Side-chain changes in an antibody Fv against an Anaerovibrio cation transporter

The starting design was an antibody Fv set against a cation transporter from Anaerovibrio, possibly a single domain of it. VH lay over the target's strands and an adjoining loop, while VL reached a neighbouring helix. All structures and binding outcomes here were computed, not measured.

Target sequence: MKKNIKLDGLDCAVCAGKMEDGISKLEGVKSCKISYMSQRMIIDVEDGSYDTVMKSAKKIIHDLEPDVIING

Starting design: VH: QVQLVESGGGVVQPGRSLRLSCAASGFTFSDYDMHWVRQTPDRGLEWVAIINYDGTRKFYADSVKGRFTISRDNYKNTLYLQMNSLRAEDTAVYFCARPLEPYSSVQAMFYWGQGTLVTVSS VL: DIQMTQSPSTLSASVGDRVTITCRASQSIDNYLAWYQQKPGKAPKLLIYKASTLQTGVPSRFSGSGSGTEFTLTISGLQPDDFVTYYCLQFASGFTFGQGTKVEIK

Structure prediction before any mutation:
């Protein structure tokens, strides 16, 4: 299941790269790409894992950039 | 087999306009952010602009902001640079370039066209 | 805005030499730096990205190191085709090329 999620306020390439690395390692994540140019996360998760993955992903994003608003 | 081909360069007078095109093939154009980069013998390489994969976000070097507009047509696999109010310092070879990966903040430009020369001269 | 200071501007060397080229950033760019080679009349060629990752097909005599604000490109055992121009690019915040280093035969 692939989702395109808006990350309002993401403006740091290094932070986006760290988010991408951390989220890509989560169980149930097939792939994760984060672009600060687009302010988007494109995440592909195993079926049935979305809610669990997104809880963990939101924590990773918040720990790196507390002001980013996750719309999805 | 990725190929980028610039066109539309030429000689123009200061204050005039020119539109550059970059025809893309061999990859899914609509997945990639695209760049314009220019080069002169005395100043070397200078980044000009980026447009994201769907065209909704655009960023410019301060030296061209307000004068140049980057755009793309994902149905025609073509990147554009509209250059208005041209100045002598805009004289350069203009390259379009694609980063290594789609949907990524790793924007190291990997595929480049051969460039098109723009000369702004009275 | 991040400034990149590349040095030296010109470097004279012989075939077989080991040379280093340096880029310094005005603020930390972590490892978001690339190195390019450019032969006369050609588009730039990516050698190294993320400071130290060698691009596929690039000879192993090229290596990159550094993080934060100081970065080096090292060419161990210069070959005749290496006497060309090199640029760094930061891509952490906007995009800034260094001024370039021309490597000339001594």
């Amino acid at each position: 299941m692939k989702k395109n999620i808006k990350l309002d306020g993401l403006d740091c390439a290094v932070c986006a790269g760290k988010m991408e690395d951390g989220i890509s390692k989560l169980e149930g994540v097939k792939s994760c790409k984060i672009s600060y140019m687009s302010q988007r996360m494109i995440i592909d998760v195993e079926d049935g894992s979305y809610d669990t993955v997104m809880k963990s992903a939101k924590k990773i994003i918040h720990d790196l950039e507390p002001d980013v608003i996750i719309n999805g | 087999q990725v190929q980028l081909v610039e066109s539309g360069g030429g000689v123009v007078q200061p204050g005039r306009s020119l539109r550059l095109s970059c025809a893309a093939s061999g990859f899914t154009f609509s997945d990639y952010d695209m760049h314009w980069v220019r080069q002169t013998p005395d100043r070397g390489l200078e980044w000009v602009a980026i447009i994201n994969y769907d065209g909704t976000r655009k960023f410019y070097a301060d030296s061209v902001k307000g004068r140049f507009t980057i755009s793309r047509d994902n149905y025609k696999n073509t990147l554009y640079l509209q250059m208005n109010s041209l100045r002598a310092e805009d004289t350069a070879v203009y390259f379009c370039a694609r980063p290594l990966e789609p949907y990524s903040s790793v924007q190291a430009m990997f595929y480049w066209g051969q460039g098109t020369l723009v000369t702004v001269s009275s | 805005d991040i400034q990149m200071t590349q040095s030296p501007s010109t470097l004279s060397a012989s075939v077989g030499d080991r040379v280093t080229i340096t880029c310094r950033a005005s603020q930390s760019i972590d490892n978001y730096l690339a190195w390019y080679q450019q032969k006369p009349g050609k588009a730039p060629k990516l050698l190294i990205y993320k400071a130290s990752t060698l691009q596929t097909g690039v000879p192993s005599r090229f290596s990159g190191s550094g993080s934060g604000t100081e970065f080096t490109l090292t060419i161990s055992g210069l070959q005749p085709d290496d006497f060309v121009t090199y640029y760094c690019l930061q891509f952490a915040s906007g995009f800034t090329f260094g001024q370039g280093t021309k490597v000339e035969i001594k």

Numbering runs sequentially along each chain. Binder residues are marked VH or VL, and unmarked residues belong to the target. In the target loop, Met37 met VH Ile50, VH Phe59 and VL Phe95, and Ser38 faced CDR-H2. VH Ser105 hydrogen bonded to the backbone of Ile34 and Tyr36, while VL Asp30 and VL Tyr32 rested against the helix.

The first trial was VH p.Tyr53His, replacing a tyrosine that hydrogen bonded to Asn4 and leaned on Ser38. Predicted binding stayed about level, so the starting design remained the reference, the best design so far. The histidine hydrogen bonded to Ser38, and nearby residues gained contacts that may have offset the lost bond to Asn4.

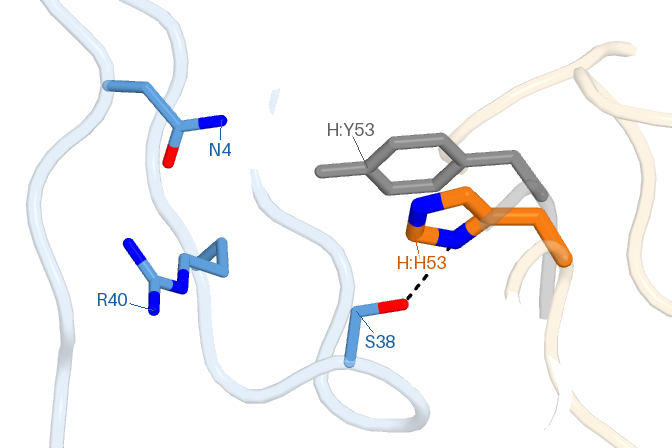
VH p.Tyr53His near Asn4, Ser38 and Arg40, with the old side chain gray, the new one orange and target residues blue. Here and below, any dashes link polar atoms that lie close in one sampled model; the discussion ignores those that don't recur across predictions.

Consider VH p.Tyr103Gly, which removed a ring lying against Lys33 and Ile42. Predicted affinity was greatly lowered. The glycine formed backbone hydrogen bonds with Ile34 and Ser35, but the bond from VH Asn52 to Ser38 was lost, as was one from VH Ser105 to Ile34. Missing side-chain packing and a more flexible CDR-H3 probably outweighed the new bonds.

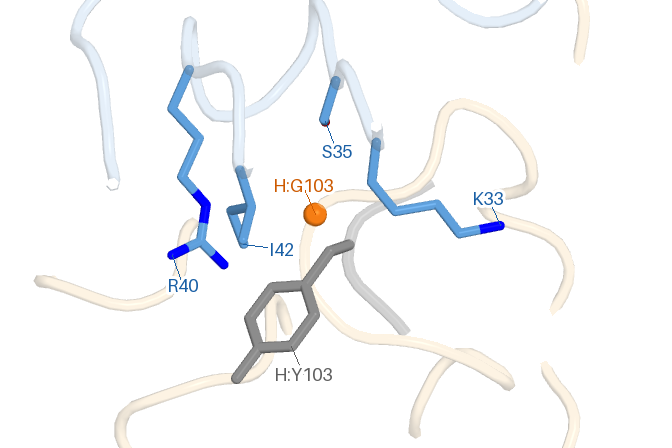
VH p.Tyr103Gly with target Lys33, Ser35, Arg40 and Ile42.

VH p.Arg57Gly took away a side chain that hydrogen bonded to the Met37 backbone and lay along Ser38 and Gln39. Relative to the reference, it was predicted to bind far worse. The complex could not be modelled reliably, but the arginine's former contacts suggest that it helped hold the target loop.

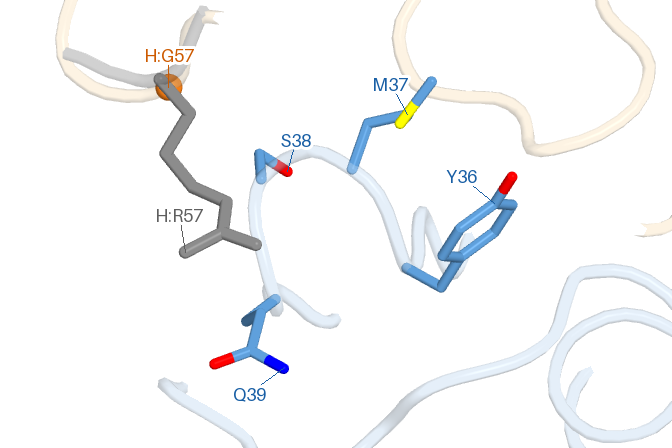
VH p.Arg57Gly with target Tyr36, Met37, Ser38 and Gln39.

VH p.Tyr103His put a smaller ring in place of the tyrosine on Lys33 and Ile42. The change was expected to strengthen the complex, and this design became the reference. The histidine kept the contact with Ile42 and added none, so contacts alone did not explain the gain. Together with the glycine result, this suggested a site that needs some packing but suits a compact, polar ring.

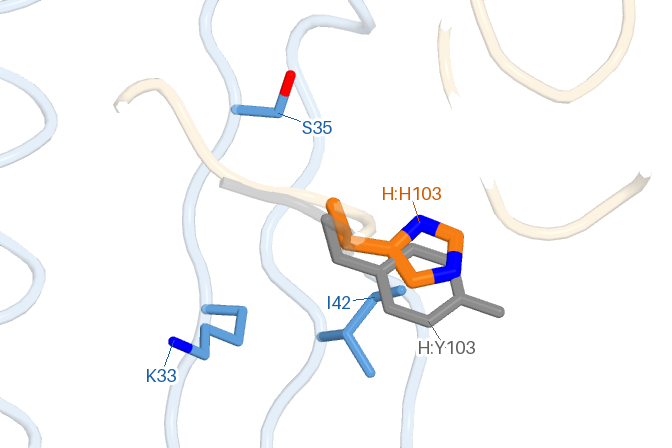
VH p.Tyr103His with target Lys33, Ser35 and Ile42.

VH p.Ile50Val shortened a side chain in contact with Met37. The takeaway was that computed binding held roughly steady, and the isoleucine stayed. Valine still reached Met37, so either branched hydrophobic residue seemed adequate.

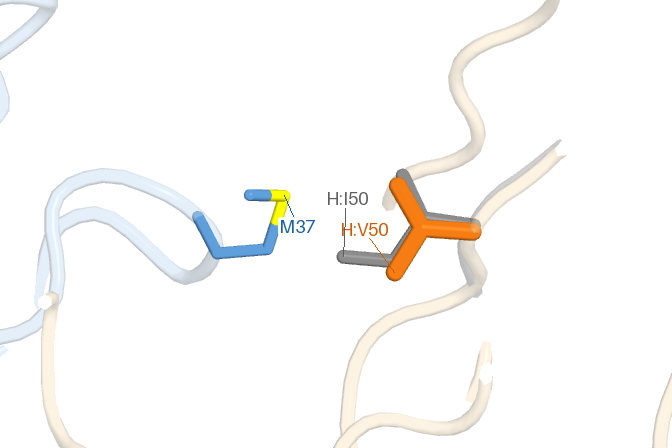
VH p.Ile50Val with target Met37.

VH p.Asn52Glu exchanged an amide, hydrogen bonded to Ser38, for a longer acidic group. With this change, predicted binding went down sharply. No dependable placement on the target emerged. The added length and charge may have been hard to accommodate so close to the loop.

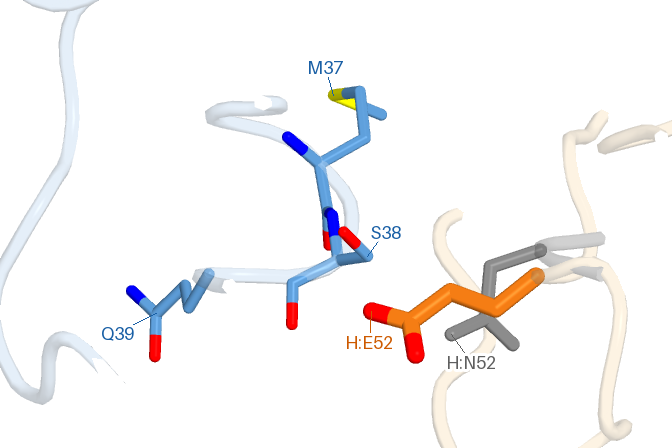
VH p.Asn52Glu with target Met37, Ser38 and Gln39.

The next trial combined VH p.Gln107Glu/VL p.Tyr32Trp. The glutamine had only grazed Met37, while the tyrosine had covered Ala13 and Val14 and hydrogen bonded to the Ala13 backbone. Modelled binding rose, and both changes entered the reference. The tryptophan gave up that bond but extended its coverage to Gly17, the glutamate brushed Ser35, Tyr36 and Met37, and VH Ser105 lost contact with Ala13. A broad indole plausibly suits the shallow helix face formed by alanine and glycine, although this trial did not separate the two changes.

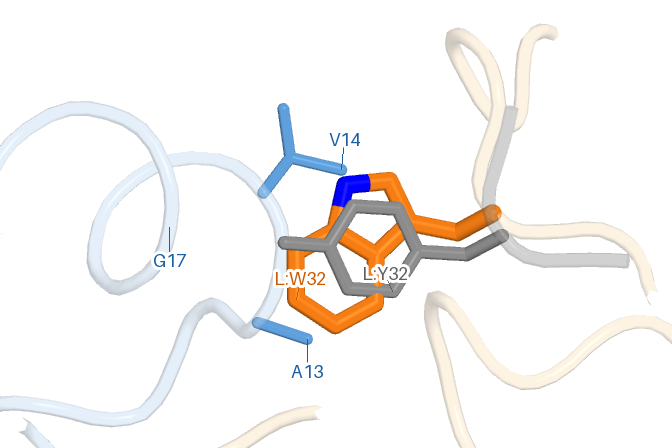
VL p.Tyr32Trp with target Ala13, Val14 and Gly17.

Consider next VH p.Tyr53Gly, at a tyrosine that by then simply rested on Ser38. Predicted affinity was neither clearly raised nor lowered, and the reference stood. The glycine made no lasting contact, and VH Asn52 and VH Arg57 traded contacts with Ser38 for packing against Met37. As histidine had also been tolerated, this side chain probably contributed little.

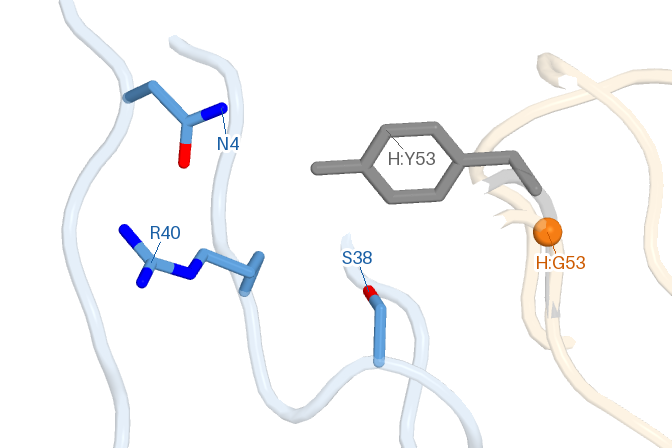
VH p.Tyr53Gly with target Asn4, Ser38 and Arg40.

VH p.Ser104Thr added a methyl group to a serine in faint contact with Lys33, Ile34 and Ser35. The design was predicted to bind better than the reference and replaced it. The threonine settled against Lys33, whose salt bridge to VH Glu101 disappeared. Packing on the lysine's hydrocarbon stem, perhaps helped by a stiffer loop, may have been worth more than that charge pair.

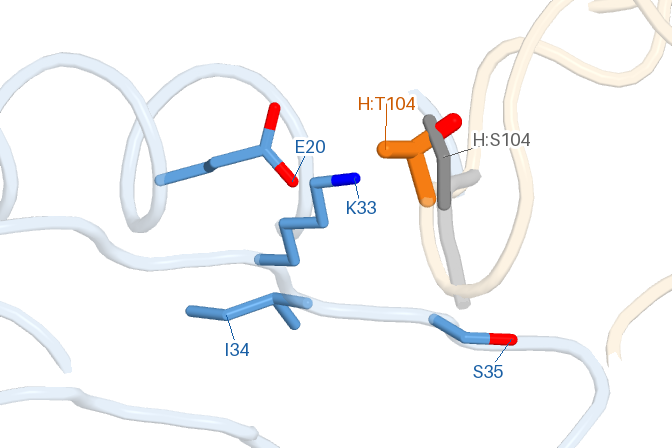
VH p.Ser104Thr with target Glu20, Lys33, Ile34 and Ser35.

VH p.Asp33Glu lengthened an acidic side chain that skimmed Ser35, Met37 and Ser38. It was expected to weaken the complex severely. The glutamate pressed against Met37 and the salt bridge from VH Glu101 to Lys33 returned, but VH Asn52 lost its bond to Ser38. That bond had also gone with VH p.Tyr53Gly at no clear cost, so crowding of the target loop seemed a likelier cause.

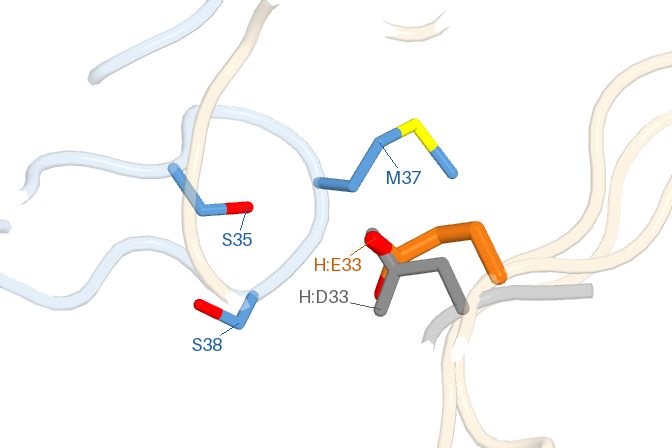
VH p.Asp33Glu with target Ser35, Met37 and Ser38.

In VH p.Arg57Ser/VH p.Glu101Arg, the outgoing arginine had lain along Ser38 and Gln39, hydrogen bonding to Gln39 and the Met37 backbone, while the glutamate had scarcely reached Lys33. The upshot was that predicted binding deteriorated greatly, and the binder's position on the target became uncertain. Losing the arginine could account for this, given the earlier glycine result, but a new positive charge near Lys33 may also have hurt.

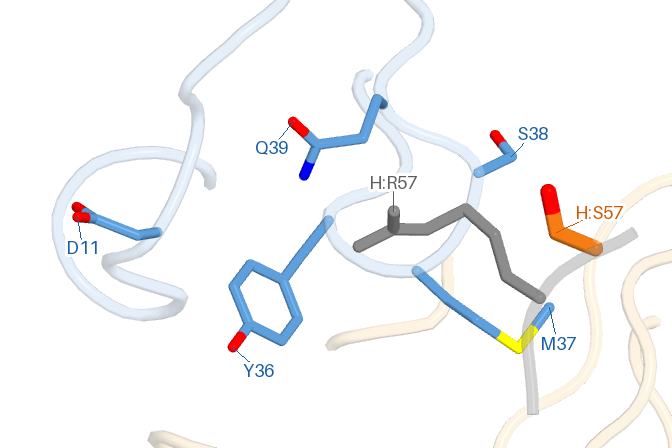
VH p.Arg57Ser with target Asp11, Tyr36, Met37, Ser38 and Gln39.

VL p.Phe91Tyr added a hydroxyl to a ring in marginal contact with Ala13. With it, computed binding went down steeply. The tyrosine remained just as peripheral, while VH Ser105 lost a hydrogen bond to the Ile34 backbone and VH Glu101 regained its salt bridge. The ring's own target contacts did not explain the drop, but the hydroxyl may have disturbed the seating of CDR-H3.

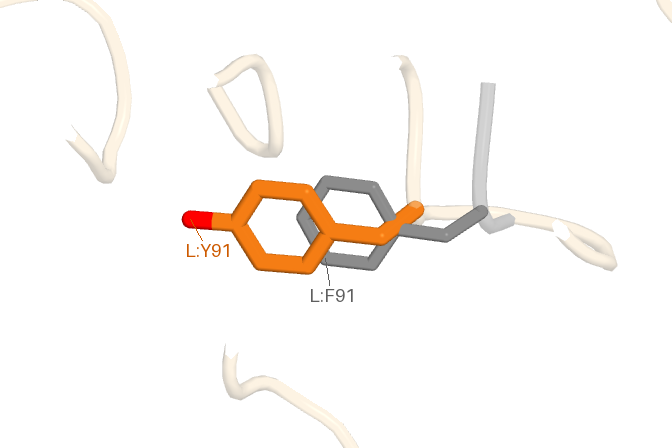
VL p.Phe91Tyr, with no target residue near enough to be drawn.

VH p.Glu107Gln/VL p.Trp32Phe replaced the glutamate that brushed Ser35, Tyr36 and Met37 and the tryptophan that spanned Ala13, Val14 and Gly17. Predicted binding dropped. The glutamine grazed only Met37, and the phenylalanine held Ala13 and Val14 but fell short of Gly17. VL Asp30 also lost a salt bridge to Lys18 that was present in the reference, although VH Glu101 recovered its own to Lys33. Reduced coverage of the helix was a plausible cause, but either change could have contributed.

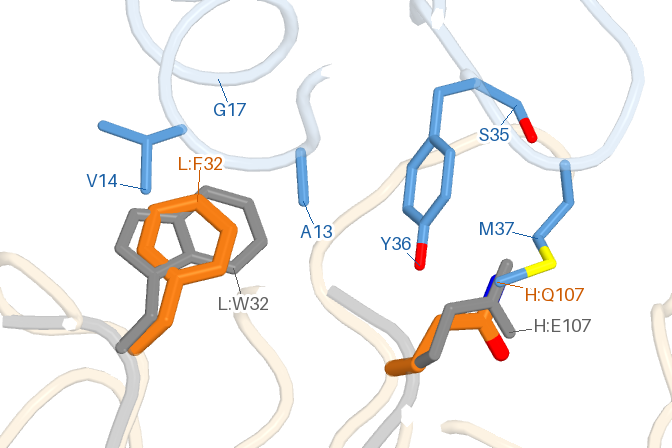
VH p.Glu107Gln/VL p.Trp32Phe with target Ala13, Val14, Gly17, Ser35, Tyr36 and Met37.

Consider also VH p.Tyr53Phe/VL p.Trp32Phe, which altered the tyrosine on Ser38 and the same tryptophan on the helix. Modelled affinity was lowered relative to the reference. VH Phe53 stayed against Ser38, whereas VL Phe32 again missed Gly17 and the salt bridge to Lys18 was again absent. Since VH position 53 had tolerated other residues, the smaller VL ring was the likelier cause, though it was never tested alone.

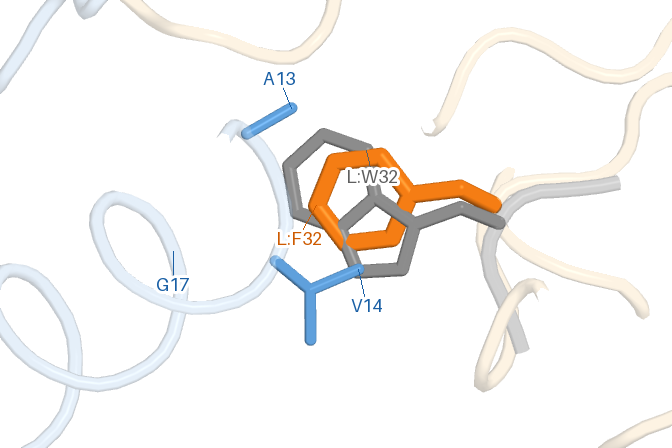
VL p.Trp32Phe with target Ala13, Val14 and Gly17.

VL p.Ala92Leu enlarged a residue at the fringe of Ala13 and Val14. It was predicted to bind worse than the reference. The leucine made only glancing contact with those residues and Tyr36. VH Tyr53 regained its bond to Asn4, but VL Trp32 lost Gly17 and VL Asp30 lost Lys18, suggesting that the extra bulk nudged CDR-L1 away from the helix.

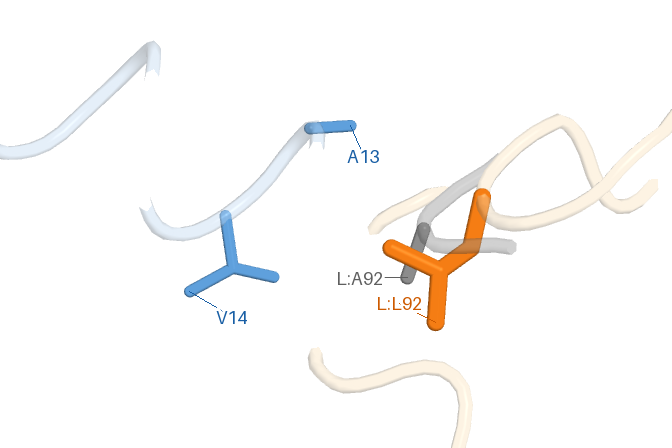
VL p.Ala92Leu with target Ala13 and Val14.

The best design overall carried VH p.Tyr103His/VH p.Ser104Thr/VH p.Gln107Glu/VL p.Tyr32Trp. It was predicted to bind far better than the starting design, and its interface was modelled with confidence.

Final design: VH: QVQLVESGGGVVQPGRSLRLSCAASGFTFSDYDMHWVRQTPDRGLEWVAIINYDGTRKFYADSVKGRFTISRDNYKNTLYLQMNSLRAEDTAVYFCARPLEPHTSVEAMFYWGQGTLVTVSS VL: DIQMTQSPSTLSASVGDRVTITCRASQSIDNWLAWYQQKPGKAPKLLIYKASTLQTGVPSRFSGSGSGTEFTLTISGLQPDDFVTYYCLQFASGFTFGQGTKVEIK

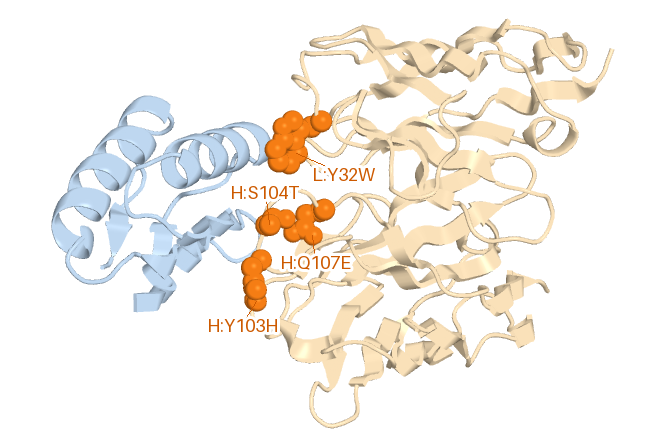
The whole final complex, with the target pale blue, the binder pale orange and side chains that differ from the start as orange spheres.

At the target loop, the predictions favored hydrophobic residues around Met37 (isoleucine or valine at VH position 50, alongside the unvaried VH Phe59 and VL Phe95), a short amide at VH Asn52 and the long hydrogen-bond donor VH Arg57. Along the strands, they favored the compact ring of VH His103 and the branched VH Thr104, with VH Ser105 bonded to the target backbone. On the helix, they favored the broad ring of VL Trp32, introduced together with VH Glu107, with VL Asp30 paired to Lys18. VH position 53 was permissive. The predictions argued against glycine at VH positions 57 and 103, glutamate at VH positions 33 and 52, an added hydroxyl on VL Phe91, a bulky replacement for VL Ala92 and, probably, a smaller ring at VL position 32.